User: A methionine in a loop of the bifunctional nuclease from Hoylesella shahii lies against CDR1 of a designed nanobody. What does this site want from a binder?

The nuclease target is: MKSKIRLVFNNVAEIVGEERLGLLSLTDEEQTMELLIPCEREIKEQLTLRLKSRTVTSTLLPEVLWQMVLANTDANFEIIIDDIVDSQYRVLLYNTLTLQPTKLRASDAVLLSIIGNIPIYVETSLMARQATPFKKNSMGASLPINVLDDKLIEEALAKAIKHENYELASRINEEIKRRKDKLK

The starting nanobody is: QLQLQESGPGLVKPSETLSLTCTVSGGSVGDPPYFWGWIRQPPGKGLEWIGDINESGIANYNPSLENRVTISVDTSKNQFSLKLSSVTAADTAVYYCARLGRLFGDFPIIQVRGQGTLVTVSS

Predicted complex (target, then binder):
Amino acid sequence: MKSKIRLVFNNVAEIVGEERLGLLSLTDEEQTMELLIPCEREIKEQLTLRLKSRTVTSTLLPEVLWQMVLANTDANFEIIIDDIVDSQYRVLLYNTLTLQPTKLRASDAVLLSIIGNIPIYVETSLMARQATPFKKNSMGASLPINVLDDKLIEEALAKAIKHENYELASRINEEIKRRKDKLK
Amino acid sequence: QLQLQESGPGLVKPSETLSLTCTVSGGSVGDPPYFWGWIRQPPGKGLEWIGDINESGIANYNPSLENRVTISVDTSKNQFSLKLSSVTAADTAVYYCARLGRLFGDFPIIQVRGQGTLVTVSS
Repeated sequence: MKSKIRLVFNNVAEIVGEERLGLLSLTDEEQTMELLIPCEREIKEQLTLRLKSRTVTSTLLPEVLWQMVLANTDANFEIIIDDIVDSQYRVLLYNTLTLQPTKLRASDAVLLSIIGNIPIYVETSLMARQATPFKKNSMGASLPINVLDDKLIEEALAKAIKHENYELASRINEEIKRRKDKLK
Repeated sequence: QLQLQESGPGLVKPSETLSLTCTVSGGSVGDPPYFWGWIRQPPGKGLEWIGDINESGIANYNPSLENRVTISVDTSKNQFSLKLSSVTAADTAVYYCARLGRLFGDFPIIQVRGQGTLVTVSS
């Protein structure tokens, strides 16, 4: 059985100049390491709304559907982030009674975790590969290149070259090449 | 919990100085290691980073604005401020105060922002 680390929602951030994406920040319980997850702007807005007030969202569709689930089972639920597939985190929602997983988008999983107070975890080796020091990285977030979508990875490459950050540009090119090799 | 609120005049005459203050609650502008700063969105355009400042008073400015912009921090009032001098109609925008970070040490990201305040430059 693979070990897992409990995550805690920290914040949702915006990238200046890239308005279609947000960044979800999750930390370990000790707040020493941070896992950043790209998300659609719409999910960033939905999270922000719930962080501001839960009463104005109680009749929105996700909350209503979740209440219907709770009304029809005594099950506990858990969320685990356990892999990266096609440059996206693989996330599973488990019903602890049936042990059946349901796949969902990482951003939706974080939203559901907030709505339903569902514990969210990451597989330990994945956290070790993807997470960065939380407070040590205060001047900037460090999003791993392997979870940038194709449009953002191209923009990041262009910016790295423009700012003459050739070490970063080289790492981005390696990921682009890896994606091309997988398409063969 | 952490909340940022912009305050200041919504109308500024051309050639004058735009002055805004951000009041922080639920956190402290003196706490390392955060950057506190300003973003704006002109009508119909994307977000533009203006600049930021850390708890030690080290400021970073958008090169396109650096000759006209000053950002300061007042830890005793838990506030930070923006002054943008010699404004023109091109400076009309919604102005947001924010806690900012950097992606890859270079790209500004907004970790938390205020509601925004429209500042119109008009005679």

Model: All structures and binding outcomes here are computed predictions, not measurements. With each chain numbered sequentially, not by an antibody scheme, that methionine is the target's Met139. The nanobody's CDR3 meets the same loop, a strand around Glu14, and a helical surface around Lys159.

User: What does Pro33→Gly/Phe35→Tyr in CDR1 do?

Model: Computed binding goes up, and both mutations are kept. Pro33 rests on the target's Ser138, whereas Gly33 only grazes that loop. Tyr35 lies against the target's Met139, as the phenylalanine does. Glycine may let CDR1 settle differently, but neither mutation can be credited separately.

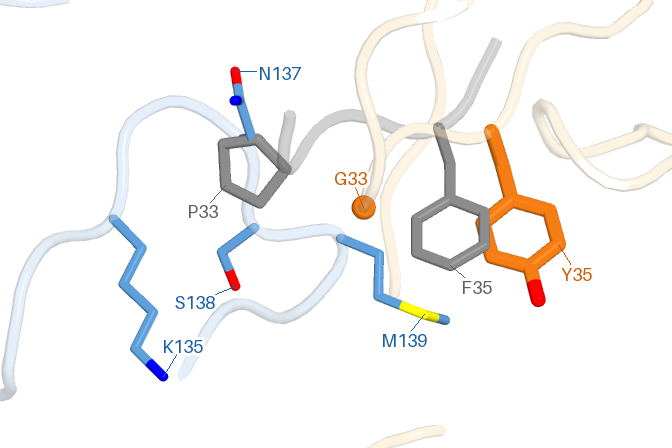
Pro33→Gly/Phe35→Tyr near target Asn137, Ser138 and Met139, with old side chains gray, new ones orange and target residues blue. Here and below, any dashes link polar atoms that lie close in one sampled model; the text follows the consensus of the predictions, so the two can differ.

User: How about Ile109→Leu in CDR3?

Model: The modelled interaction is essentially unchanged from the best design so far, so Ile109 stays. Both isomers touch the target's strand residues Ile15 and Leu23, and leucine also reaches Ala13. This hydrophobic patch seems to accept either shape.

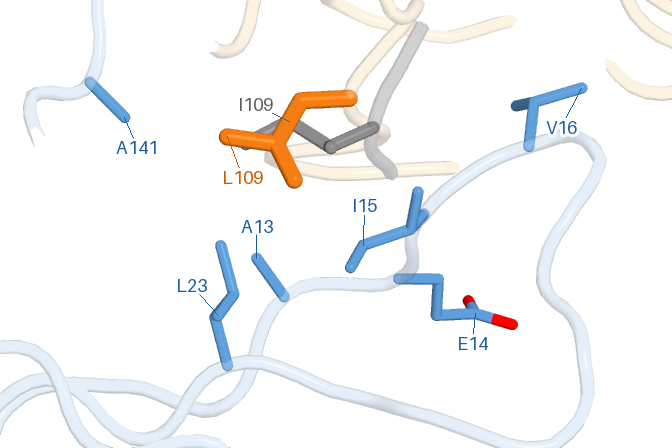
Ile109→Leu beside target Ala13, Ile15 and Leu23.

User: And Leu103→Tyr, also in CDR3?

Model: This variant is expected to be a much weaker binder and is dropped. Leu103 nestles among the target's Leu23, Ala141 and Leu143. With tyrosine, the nanobody cannot be placed reliably, so there are no new contacts to interpret. A large ring with a polar tip may fit that nonpolar space poorly.

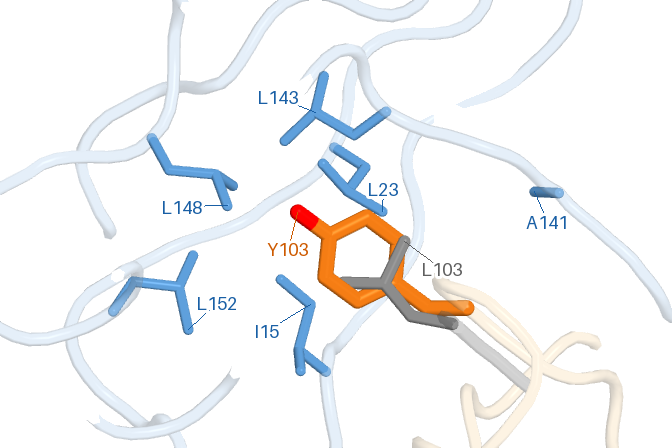
Leu103→Tyr among target Leu23, Ala141 and Leu143.

User: What happens with Leu103→Ile/Phe107→Asn?

Model: Computed binding goes down sharply, and neither mutation is kept. In the best design so far, CDR3's Phe107 lies along the target's helix at Leu152, Glu155, Ala156 and Lys159. The variant has no trustworthy bound arrangement. Isoleucine branches closer to the backbone than leucine, and asparagine replaces a broad nonpolar face with an amide; either could be responsible.

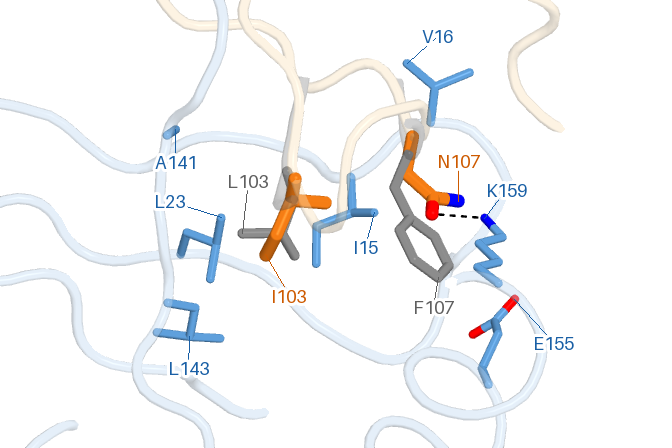
Leu103→Ile/Phe107→Asn with target Leu23, Leu143, Glu155 and Lys159.

User: What about Asp106→Phe in CDR3?

Model: It is predicted to boost binding and is carried forward. Asp106 forms a salt bridge with the target's Lys159 and a hydrogen bond with His163. Phenylalanine gives up those bonds but still leans on both residues, and adds the target's Ala160 and Leu168. Covering this nonpolar part of the helical surface is probably worth more than polar bonds that compete with water.

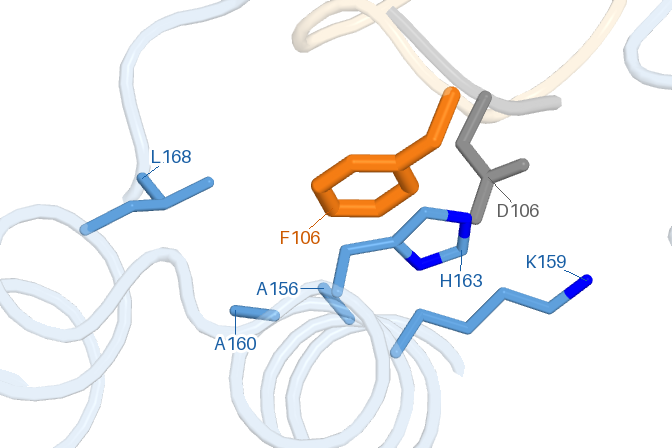
Asp106→Phe against target Lys159, Ala160, His163 and Leu168.

User: How does Arg102→Tyr/Phe107→Ile fare?

Model: Computed binding holds about level, so the pair is not adopted. CDR3 position 102 keeps its main-chain hydrogen bonds to the target's Met139 and Ala141, which need no particular side chain, though its packing against Met139 goes. Of the helix residues under Phe107, Ile107 retains only the target's Lys159. The contacts do not explain why these losses cost so little.

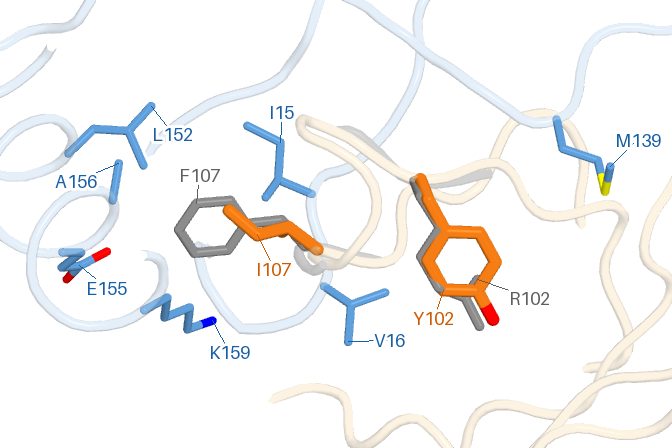
Arg102→Tyr/Phe107→Ile with target Met139, Leu152, Glu155 and Lys159.

User: What follows from Leu100→Glu/Phe104→Tyr in CDR3?

Model: The modelled interaction gets far weaker, and the variant is set aside. Position 100 only brushes the target's Met139 either way. Phe104 sits among the target's Leu143, Ile145, Leu148 and Leu168. Tyr104 gains a hydrogen bond to the Leu143 backbone, but loses the Ile145 contact and a main-chain bond to the target's Ala141. New contacts from the binder's Tyr34 to the methionine loop do not compensate. The cost could come from a hydroxyl in a hydrophobic pocket, the new charge at 100, or both.

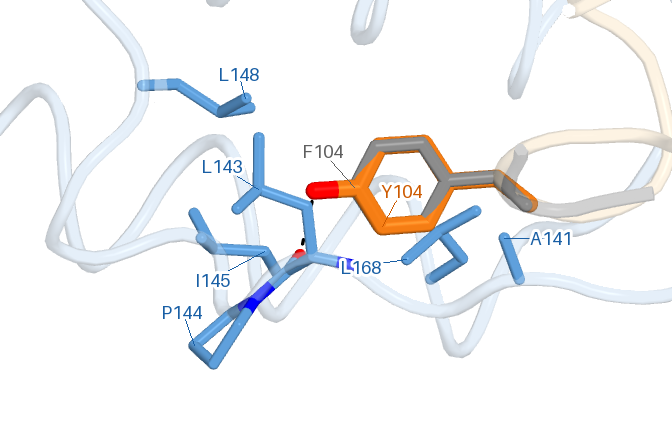
Phe104→Tyr among target Leu143, Ile145, Leu148 and Leu168.

User: And Gly101→Gln?

Model: This mutation is computed to be favorable and joins the design. Gly101, in CDR3, hardly reaches the target's Met139. Glutamine lies against it and hydrogen-bonds to the target backbone at Ser138 and Gly140. Elsewhere, the binder's Gly33 gains a main-chain bond to Ser138, and its Asn54 meets Met139. The amide plausibly supplies partners for the loop's exposed peptide groups.

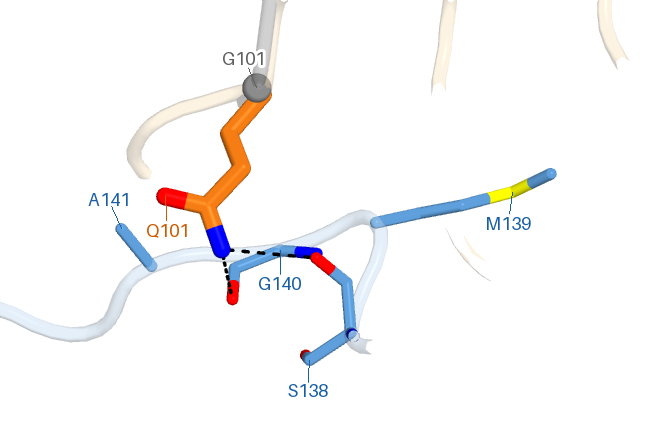
Gly101→Gln beside target Ser138, Met139 and Gly140.

User: Back in CDR1, what does Tyr35→Ile do?

Model: The variant is expected to be a stronger binder and becomes the best design so far. Both side chains touch the target's Met139, while the binder's Asn54 loses its contact there. A compact aliphatic group may suit the methionine, but the contacts give no clear reason for the gain.

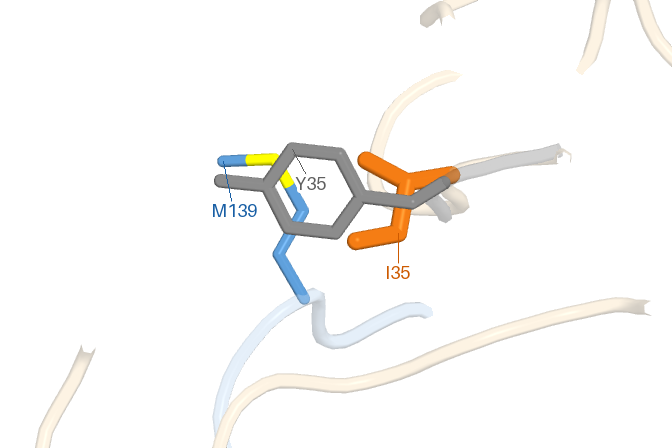
Tyr35→Ile next to target Met139.

User: What about Ile35→Tyr/Gln111→Leu?

Model: The pair is computed to be roughly neutral, so Ile35 and Gln111 remain. Tyr35 still meets the target's Met139. In CDR3, Gln111 bonds through its backbone to the target's Asn11, whereas Leu111 only skims that strand. The binder's Gln101 also loses its bond to Gly140. Since this variant undoes a favorable mutation, leucine might be offsetting the reversal, though that is an inference.

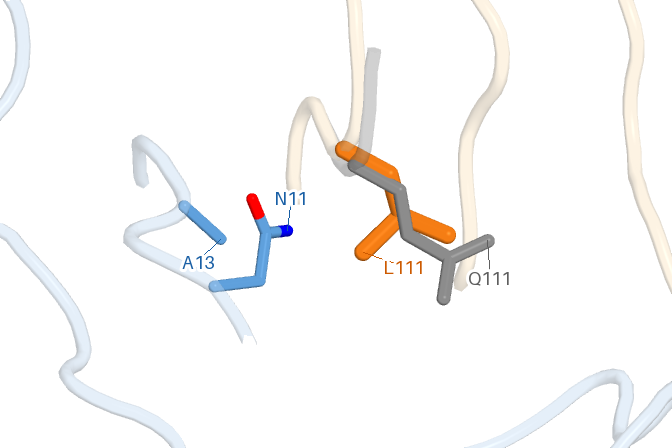
Gln111→Leu near target Asn11 and Ala13.

User: How does Phe107→Arg fare?

Model: It is predicted to diminish binding greatly, so Phe107 stays. Arginine forms a salt bridge with the target's Glu155, touches Ile15 and hydrogen-bonds to the Val16 backbone. However, the ring's packing along the helix disappears. The binder's Leu103 also loses the target's Ser142 and Leu143, and Phe106 loses Ala160. The charged side chain seems to unsettle the neighboring hydrophobic contacts by more than its new bonds repay.

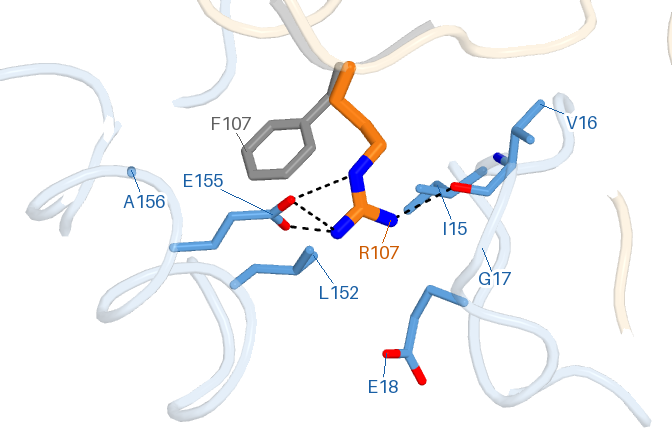
Phe107→Arg with target Ile15, Val16 and Glu155.

User: And Asn54→Asp/Phe107→Ile?

Model: Computed binding barely moves, and neither mutation is kept. In CDR2, Asn54 has no consistent contact, while Asp54 touches the target's Met139. Ile107 gives up most of the helix contact, and the binder's Phe104 gains a main-chain bond to the target's Ala141. Gains and losses may cancel. Both Ile107 variants hold level, suggesting that nonpolar character matters more here than a ring, though each carries another mutation.

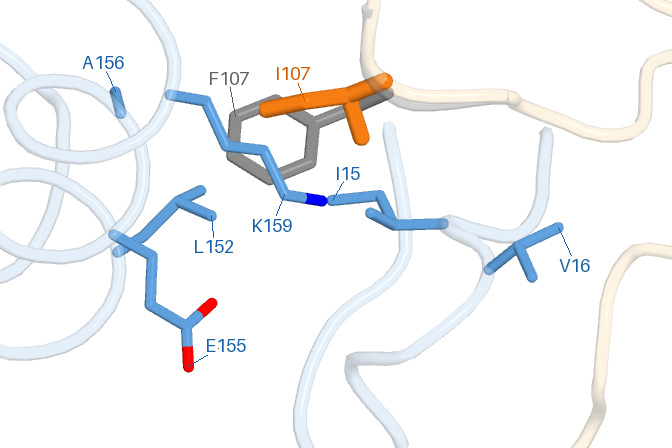
Phe107→Ile near target Ile15, Val16 and Lys159.

User: What does Gln101→Tyr/Gln111→Ser do?

Model: The pair is computed to be strongly unfavorable and is discarded. Tyr101 still touches the target's Gly140 and Ala141, but lacks glutamine's hydrogen bonds to the loop and its Met139 contact. The binder's Arg102 also loses its main-chain bond to Met139. Ser111 preserves the backbone bond to the target's Asn11. That points toward position 101, although the variant does not isolate it.

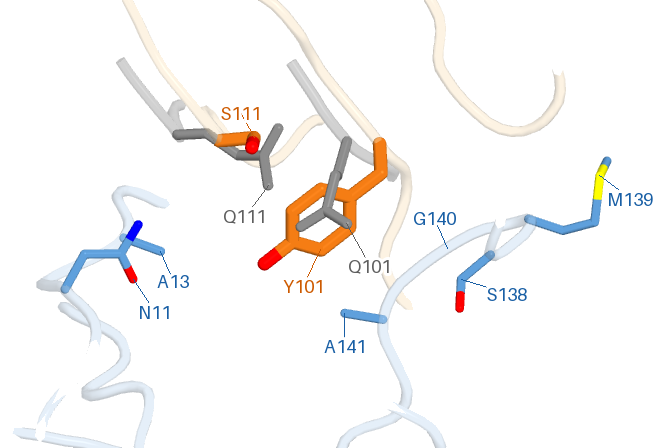
Gln101→Tyr/Gln111→Ser with target Asn11, Ser138, Met139 and Gly140.

User: How about Ile110→Val/Gln111→Leu in CDR3?

Model: The modelled interaction gets stronger, and both mutations are carried forward. The smaller Val110 loses contact with the target's Val16 but keeps its packing and main-chain bond with Glu14. Here Leu111 retains the backbone bond to the target's Asn11. Farther away, the binder's Arg99 gains hydrogen bonds to the target backbone at Lys136 and Ser138, its Tyr34 loses one to Lys136, and its Leu103 reaches Leu23. The benefit may come from CDR3 resettling, and cannot be assigned to either mutation.

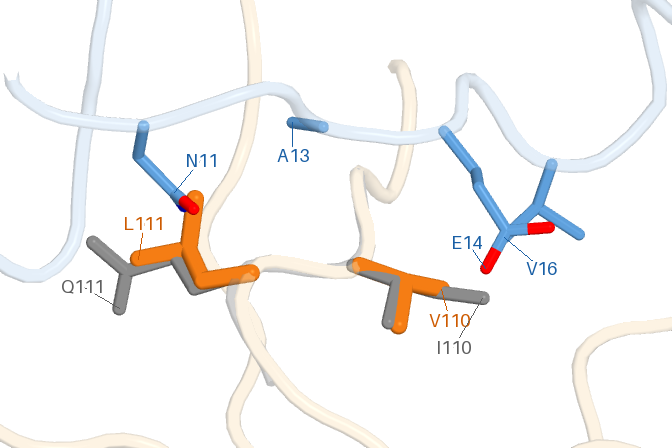
Ile110→Val/Gln111→Leu along target Asn11, Glu14 and Val16.

User: What happens with Arg99→Lys/Pro108→Asn?

Model: This variant is expected to bind about as well as the best design so far, which stays in place. Lys99 lacks arginine's bonds to the target's Lys136 and Ser138, and the binder's Leu103 slips off Leu23. Like proline, Asn108 touches the target's Val16 and pairs with its backbone. The level result suggests that the lost CDR3 contacts are not essential.

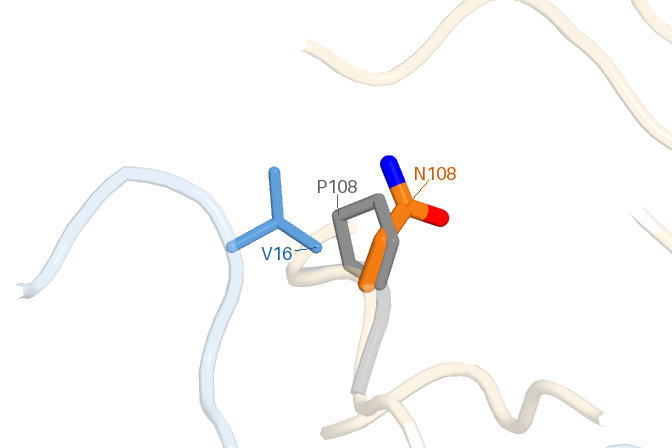
Pro108→Asn beside target Val16.

User: Which design comes out best overall?

Model: It carries Pro33→Gly/Phe35→Ile/Gly101→Gln/Asp106→Phe/Ile110→Val/Gln111→Leu. It is expected to be a much stronger binder than the starting nanobody, and its interface is predicted with confidence.

Its sequence is: QLQLQESGPGLVKPSETLSLTCTVSGGSVGDPGYIWGWIRQPPGKGLEWIGDINESGIANYNPSLENRVTISVDTSKNQFSLKLSSVTAADTAVYYCARLQRLFGFFPIVLVRGQGTLVTVSS

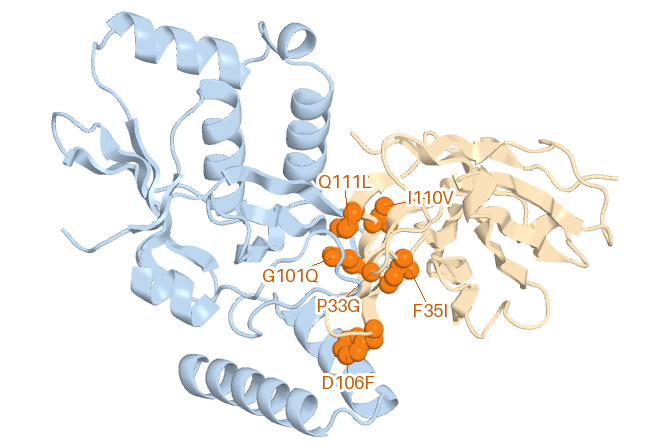
The whole final complex, with the target pale blue, the binder pale orange and side chains that differ from the start as orange spheres.

User: So what does this target want from a binder?

Model: The predictions favor a hydrophobic center in CDR3. The binder's Leu103 and Phe104 fill the region around the target's Leu143, while Phe106 and Phe107 cover the helical surface. At the target's Met139 loop, they favor glutamine at binder position 101 to bond with the backbone, and isoleucine over tyrosine at 35. Binder positions 108 to 111 follow the target from Val16 to Asn11, largely through main-chain bonds, and allow some variety, including either isoleucine or leucine at 109.

The predictions argue against tyrosine at 103 and against arginine at 107, even with its salt bridge. Tyrosine at 101 or 104, glutamate at 100, isoleucine at 103 and asparagine at 107 are also suspect, though each appears only alongside another mutation.